# Binder design against an mRNA interferase

The target was an mRNA interferase from Bacteria candidate phyla.

Target sequence: MEIKRGEVYTVDLIEKDAKGMEISKKRPAVVVQADEWNKRLPSTIVVPTTSYRPTYVSAGTVVLGEGEINLEKDSTLLFSQMRSIDKGRLEKRVGKVSAGKMKEIDKALSLTLGLTPLD

Starting binder sequence: SELKKLLDKLDEVNEELFGGKKYKNEEELKKAFKKFLDDFEKDVEKLEDKKIAKKLKKLIKEIREDAKENKDFSEIKDMFISIVEFVIFLLLLQ

Structure prediction before any mutation:
Amino acid sequence: MEIKRGEVYTVDLIEKDAKGMEISKKRPAVVVQADEWNKRLPSTIVVPTTSYRPTYVSAGTVVLGEGEINLEKDSTLLFSQMRSIDKGRLEKRVGKVSAGKMKEIDKALSLTLGLTPLD
Amino acid sequence: SELKKLLDKLDEVNEELFGGKKYKNEEELKKAFKKFLDDFEKDVEKLEDKKIAKKLKKLIKEIREDAKENKDFSEIKDMFISIVEFVIFLLLLQ
Repeated sequence: MEIKRGEVYTVDLIEKDAKGMEISKKRPAVVVQADEWNKRLPSTIVVPTTSYRPTYVSAGTVVLGEGEINLEKDSTLLFSQMRSIDKGRLEKRVGKVSAGKMKEIDKALSLTLGLTPLD
Repeated sequence: SELKKLLDKLDEVNEELFGGKKYKNEEELKKAFKKFLDDFEKDVEKLEDKKIAKKLKKLIKEIREDAKENKDFSEIKDMFISIVEFVIFLLLLQ
């Protein structure tokens, strides 16, 4: 399975021991791991979605619109739920985010990880 | 700041809703979540920064609309996490 950064897959996040604010359930997730790592490692890093439907977006919130990829409804990325997963948990490829959306994701990732903001 | 105080209250709600307490069914959790939204909106209306209050009121309105659908435990948790992340981003980006 060839996986690229910015692609969106349905991911199996069902875990027996999910705790606290950890999410579960099968859902779309965006691949955010760099492609040299995706090519060579058995795991990848994803940011999962939720089916929340915002009509207003703060500067850090990232929404994947129904028309941007093959989603049934608008979805919001949950950056606090970012995690490494085995590639075997990636099921159906549902699309790829635009370059502009990826810039939004990059900014939100930097904020989430406490990194120096990108210009 | 008032956003940090709001986040401190959200920490308490997180423990109340998801901190090991087991609801008998999804209807019980939905009632607790609706009460939370009512209380949160009151806190938001008291914010001194009216631009932030407007943004948060719009978020609450959208979450109420989404919550009208049949939601399971996982989806309600997702909505709560979305609120927390939204407030954190507001704090960080001012």

All structures and outcomes described here were computed, and none was measured experimentally.

## 1. D72S + E85L + F86I

Binder Asp72 formed a salt bridge with target Lys25. On binder helix 4, Glu85 hydrogen-bonded to target Ser80 and the backbone of Phe79 and Ser80, while Phe86 lay against target Tyr56 and Ser58.

Compared with the starting binder, this design was predicted to be far worse and was dropped. It could not be placed reliably on the target. Lost polar contacts may have been responsible, but the three effects could not be separated.

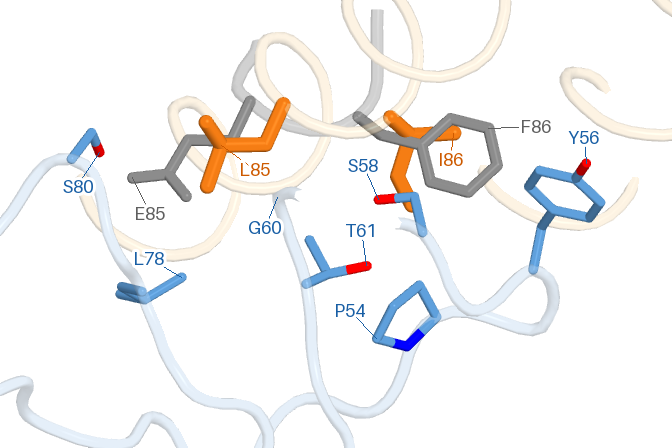
E85L and F86I near target Tyr56, Ser58, Leu78 and Ser80, with old side chains gray, new ones orange and target residues blue. In every panel, a dashed line is a polar contact in that particular model; the discussion ignores those that don't recur across predictions.

## 2. N14E

Asn14, on binder helix 1, rested against target Met21. Predicted binding improved after N14E, and the mutation was kept.

The glutamate made no lasting target contact, but binder Lys22 now met target Lys19, and binder Tyr23 gained packing and a backbone hydrogen bond with target Ala18. The benefit may therefore have been indirect, through this binder loop.

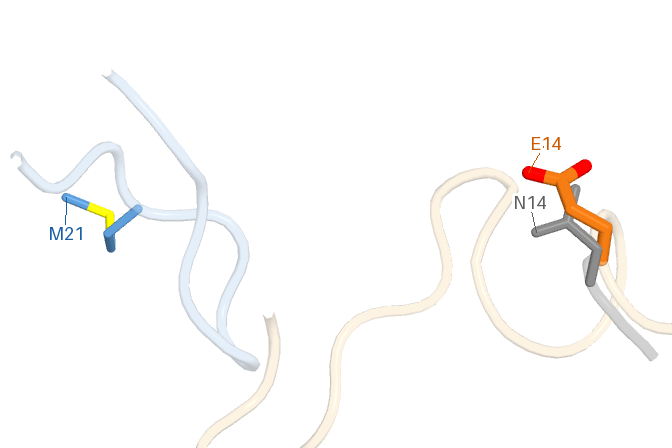
N14E beside target Met21.

## 3. S82F

Ser82, on binder helix 4, touched only target Tyr52. S82F made the modelled binder stickier toward the target and was carried forward.

The phenylalanine reached target Tyr52, Pro54, Thr61, Thr76 and Leu78. Its ring probably filled a largely nonpolar hollow that serine was too small to occupy.

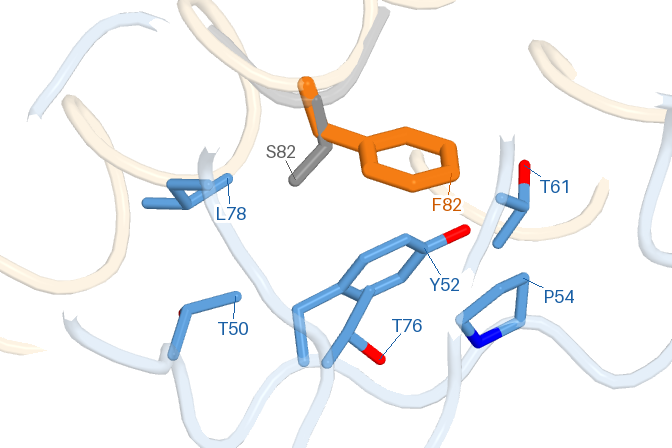
S82F among target Tyr52, Pro54, Thr61, Thr76 and Leu78.

## 4. L59V

Leu59, on binder helix 3, grazed target Tyr52. With L59V, the target was expected to be held about as tightly, so leucine stayed.

Valine also just brushed that tyrosine, suggesting that the contact was too marginal for a shorter side chain to matter.

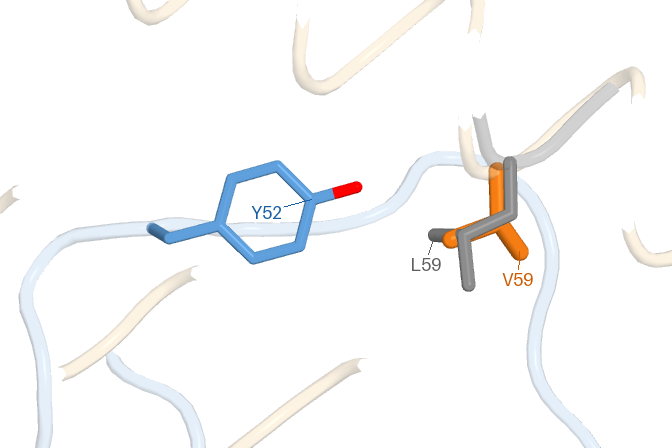
L59V beside target Tyr52.

## 5. K54E + F82Y + L90Y

Binder Lys54 and Leu90 had no stable target partners, while Phe82 occupied the hollow beside target Tyr52. Against the best design so far, the prediction was better, and all three mutations were kept.

Binder Tyr82 retained most of the packing and added hydrogen bonds to target Thr61 and the Tyr56 backbone. The other two new residues stayed out of regular contact. The hydroxyl may have helped, but its effect was not isolated.

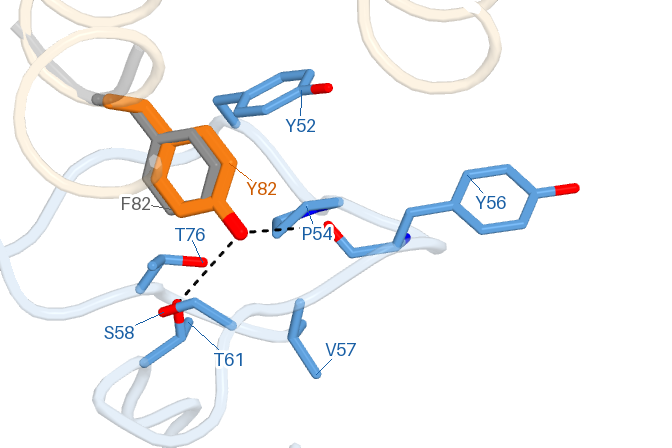
F82Y among target Tyr52, Pro54, Tyr56 and Thr61.

## 6. K24E + E85R

Binder Lys24 skimmed target Lys19, and binder Glu85 hydrogen-bonded to target Phe79 and Ser80. Predicted binding fell sharply after these mutations, and both were discarded.

No dependable bound structure emerged. A carboxylate can accept hydrogen bonds from backbone amides, whereas arginine is a donor, so the exchange probably mismatched this target loop. K24E may also have contributed.

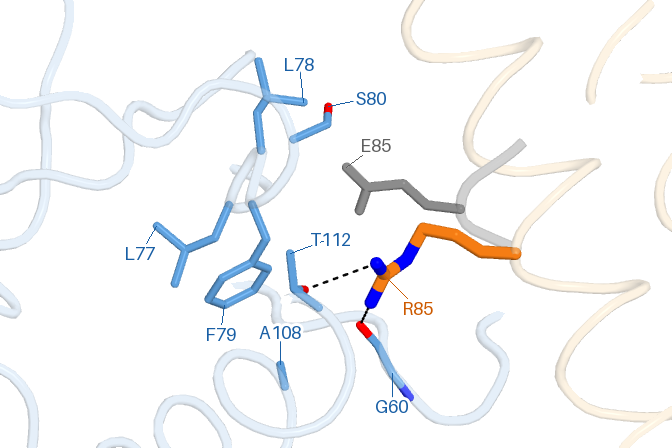
E85R near target Leu78, Phe79 and Ser80.

## 7. E85W

Besides its hydrogen bonds, binder Glu85 packed against target Leu78 and Ser80. E85W left the modelled binder far less sticky and was rejected.

This mutation alone was enough to leave the binding arrangement uncertain. Tryptophan is bulky and cannot accept hydrogen bonds as glutamate does, which suggested that the site needed more than a large packing surface.

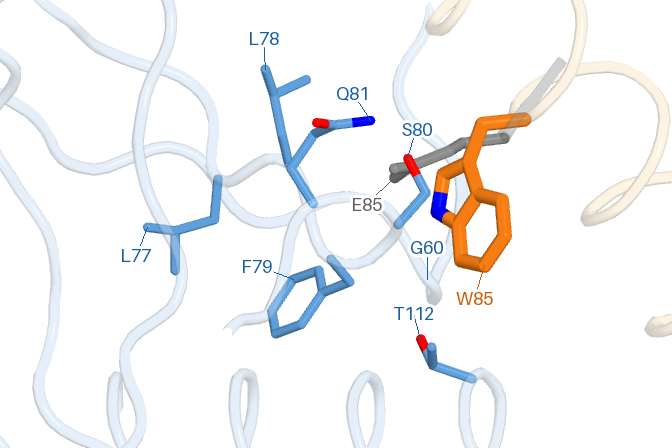
E85W near target Leu78, Phe79, Ser80 and Gln81.

## 8. Y23M + I63A

Binder Tyr23 met target Ala18 through packing and a backbone hydrogen bond, and binder Ile63 leaned on target Tyr52. With both replaced, the target was predicted to be held more weakly, so neither mutation was kept.

Binder Met23 lost hold of the target, Ala63 scarcely reached target Tyr52, and binder Lys22 and Phe73 lost their contacts with target residues 17–19. New packing on target Met21 and Pro54 apparently did not compensate.

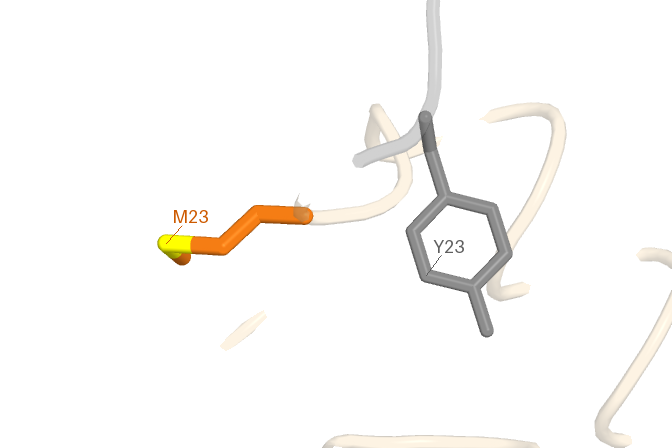
Y23M with the old binder overlaid on the new pose and no target residue near enough to draw.

## 9. I63M + F73H

Binder Ile63 touched target Tyr52, and binder Phe73 covered target Asp17 and Ala18. Relative to the best design so far, the pair was computed to be worse and was dropped.

Methionine preserved the tyrosine contact, but histidine found no steady partner. The smaller, more polar ring may have packed less well, although a cost from I63M could not be excluded.

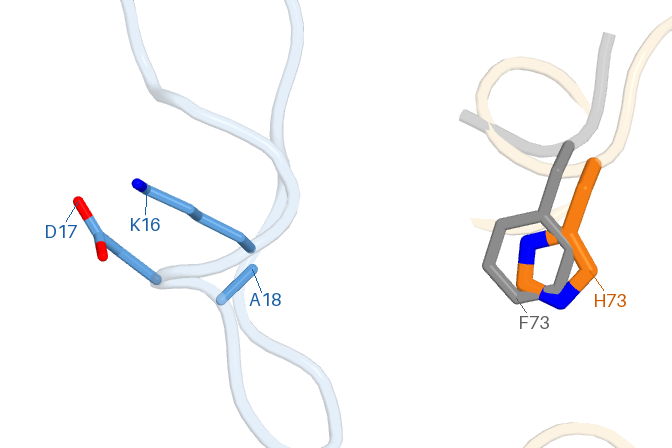
F73H near target Lys16, Asp17 and Ala18.

## 10. I63W + I81V + E85Y

Binder Ile63 contacted target Tyr52, Ile81 sat against target Leu78 and Gln81, and Glu85 bonded to target Phe79 and Ser80. Predicted binding was greatly reduced, and the design was discarded.

The binder had no trustworthy placement. Losing the carboxylate was a likely cause, given design 7, but the other two mutations could have added to the damage.

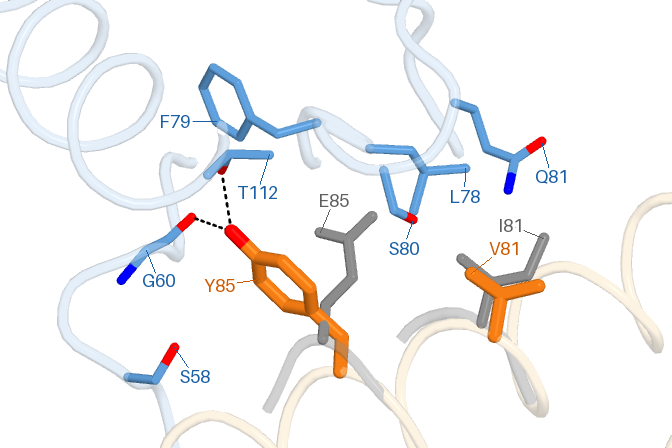
E85Y and I81V near target Leu78, Phe79, Ser80 and Gln81.

## 11. D66G + Y82H + F86Y

Binder Asp66 touched target Tyr52, Tyr82 filled the neighbouring hollow, and Phe86 lay on target Val57 and Ser58. The mutations made the binder less sticky in the prediction and were not retained.

In the binder, Gly66 lost contact, His82 reached only target Tyr52 and Pro54, and Tyr86 kept the same partners. A less well filled hollow and a helix loosened by glycine were both plausible causes.

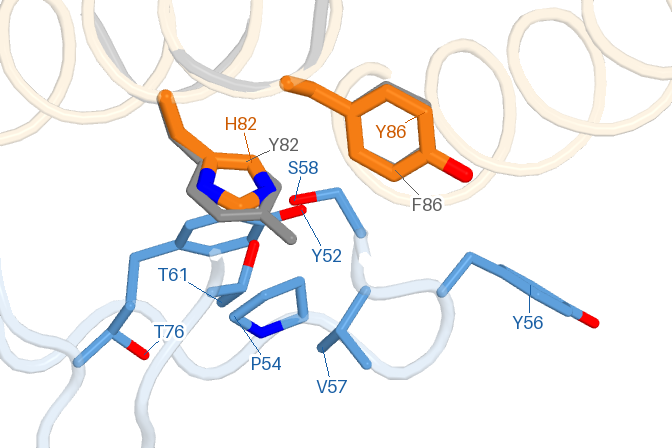
Y82H and F86Y among target Tyr52, Pro54, Val57 and Ser58.

## 12. F73L + E85Y + L93A

Binder Phe73 met target Asp17 and Ala18, Glu85 held target Phe79 and Ser80, and Leu93 touched target Ala59 and Leu111. With these mutations, a far weaker hold was expected, and none was adopted.

The complex could not be modelled with confidence. Every earlier replacement of binder Glu85 had ended similarly, though shrinking two hydrophobic side chains may also have hurt.

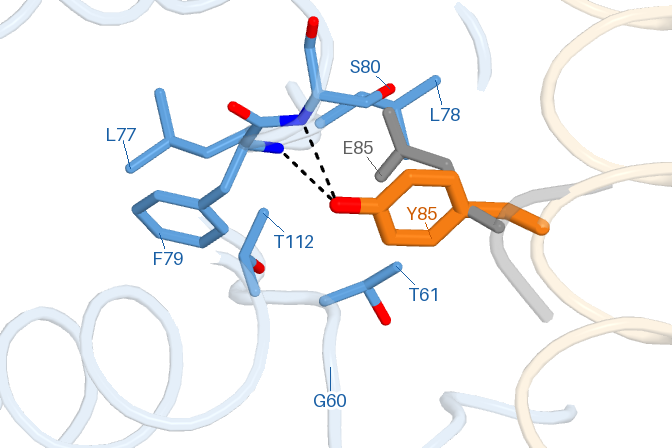
E85Y near target Leu78, Phe79 and Ser80.

## 13. Y23I + E62H + F89H

Binder Tyr23 engaged target Ala18, and Glu62 hydrogen-bonded to target Tyr52 and Thr55. Binder Phe89 nestled against target Gly60, Phe79, Ala108 and Leu111. The prediction was far worse than for the best design so far, which stayed in place.

In the binder, Ile23 disengaged, His62 kept a hydrogen bond only to target Thr55, and His89 contacted only target Gly60, bonding to its backbone. Losses of polar and hydrophobic contacts across three sites probably added up.

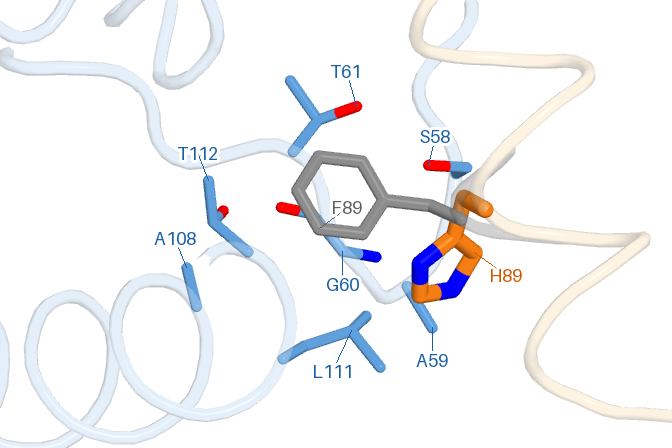
F89H near target Gly60, Ala108 and Leu111.

## 14. Y82F + F86Y

Binder Tyr82 hydrogen-bonded to target Thr61 and the Tyr56 backbone, and binder Phe86 rested on target Val57 and Ser58. Computed binding improved after the two mutations, and both were kept.

Binder Phe82 gave up those hydrogen bonds but regained target Leu78, while Tyr86 packed as its predecessor had. The hydroxyl at position 82 thus appeared dispensable, but the contacts did not reveal which mutation brought the gain.

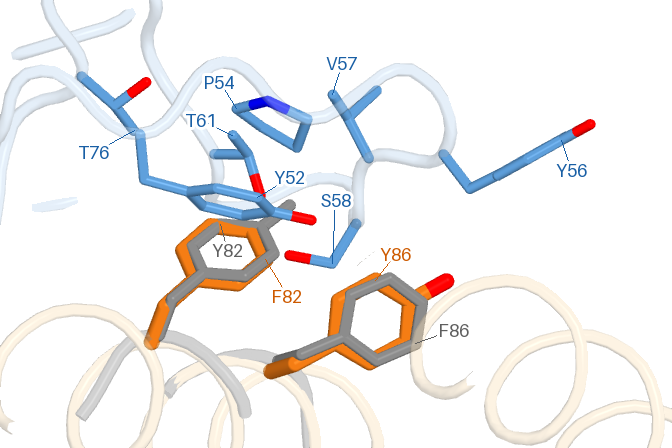
Y82F and F86Y among target Tyr52, Val57, Ser58 and Thr61.

## 15. E62R

Glu62, on binder helix 3, hydrogen-bonded to target Tyr52 and to both the side chain and backbone of target Thr55. E62R rendered the modelled binder much less sticky and was rejected.

Arginine touched target Tyr52 but made none of those bonds, and it brought positive charge close to target Arg53. Lost hydrogen bonds and repulsion likely acted together.

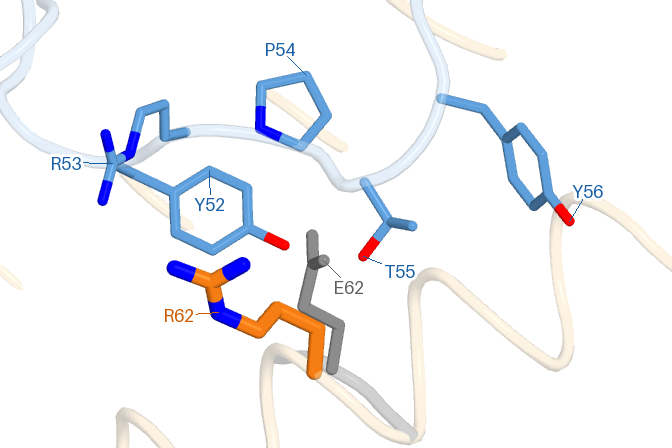
E62R near target Tyr52, Arg53 and Thr55.

## 16. L59V

Binder Leu59 by now packed against target Tyr52. With L59V, the predicted hold on the target was about equal, and the mutation was set aside.

Valine made only glancing contact with target Tyr52 and Tyr56, so leucine's extra packing seemed to contribute little.

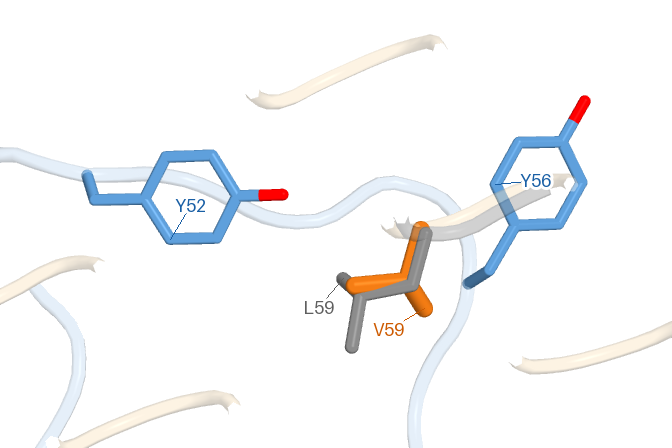
L59V near target Tyr52 and Tyr56.

## 17. L92I

Leu92, near the end of binder helix 4, touched target Leu111. L92I was predicted to be roughly equivalent to the best design so far and was not kept.

Isoleucine maintained the contact, suggesting that either hydrophobic shape served here.

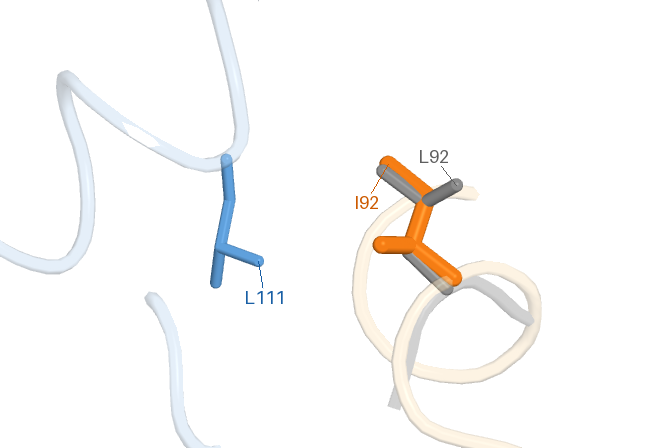
L92I beside target Leu111.

## 18. L59V + D66E

Binder Leu59 and Asp66 both lay against target Tyr52. Binding was predicted to improve after this pair of mutations, and both were carried forward.

Binder Val59 brushed target Tyr52 and Tyr56, and Glu66 still packed against target Tyr52. Since L59V alone had been neutral on the same background, the gain probably came from D66E, alone or in combination. Glutamate reaches farther and favors helices more than aspartate, but the contacts showed no clear cause.

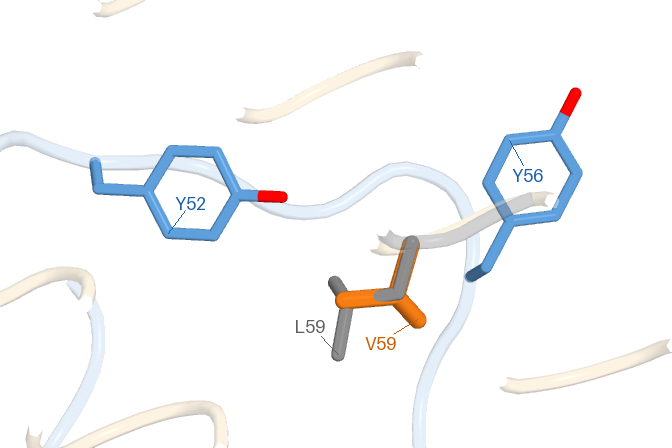
L59V beside target Tyr52 and Tyr56.

## 19. D72T

Asp72, in the loop before binder helix 4, formed a salt bridge with target Lys25. With D72T, the target was expected to be held more weakly, so aspartate stayed.

Threonine hardly reached the lysine, and binder Ser74 lost its contact with it too. Removing the charge pair was the likely cost.

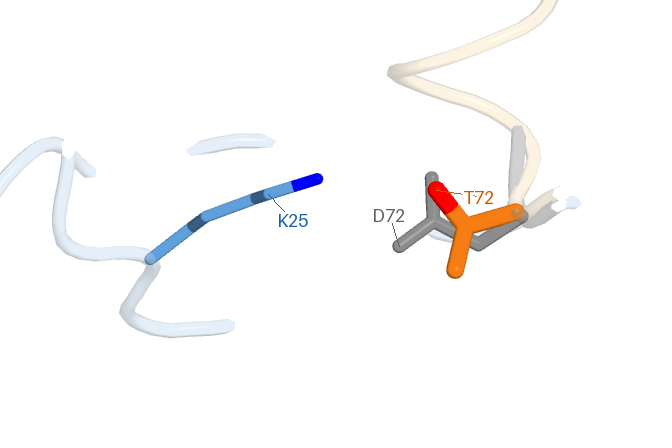
D72T beside target Lys25.

## The best design overall

Design 18 was the best, with a confidently modelled interface and far better predicted binding than the start. It carried N14E + K54E + L59V + D66E + S82F + F86Y + L90Y.

Final sequence: SELKKLLDKLDEVEEELFGGKKYKNEEELKKAFKKFLDDFEKDVEKLEDKKIAEKLKKVIKEIREEAKENKDFSEIKDMFIFIVEYVIFYLLLQ

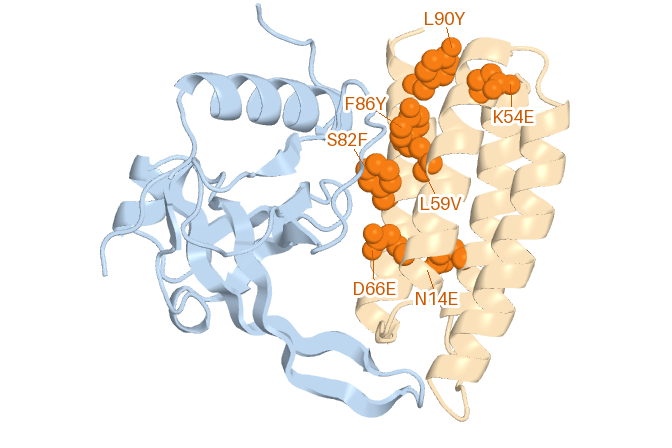
The final complex, with the target pale blue, the binder pale orange and side chains that differ from the start as orange spheres.

## What the target wanted from a binder

The predictions favored acidic side chains at three binder positions: Glu85 against target Phe79 and Ser80, Glu62 against target Tyr52 and Thr55, and Asp72 opposite target Lys25. A single mutation at any of them reduced predicted binding, severely at the two glutamates.

They also favored a large aromatic ring at binder position 82, in the hollow by target Tyr52, Pro54 and Thr76. Phenylalanine and tyrosine both served. The best design combined Phe82 with Tyr86, which hydrogen-bonded to the target Val57 backbone, and with Glu66 against target Tyr52.

Binder Tyr23 and Phe73 covered the region around target Ala18, Ile63 met target Tyr52, and Phe89 lay on the hydrophobic patch of target Phe79, Ala108 and Leu111. The predictions supported keeping these, though only through combined mutations. Binder positions 59 and 92 tolerated conservative hydrophobic swaps.

The changes to avoid, by these predictions, were replacing binder Glu85, placing arginine at position 62 near target Arg53, and removing the charge at position 72. Designs that included histidine in place of an interface phenylalanine or tyrosine also consistently fared worse.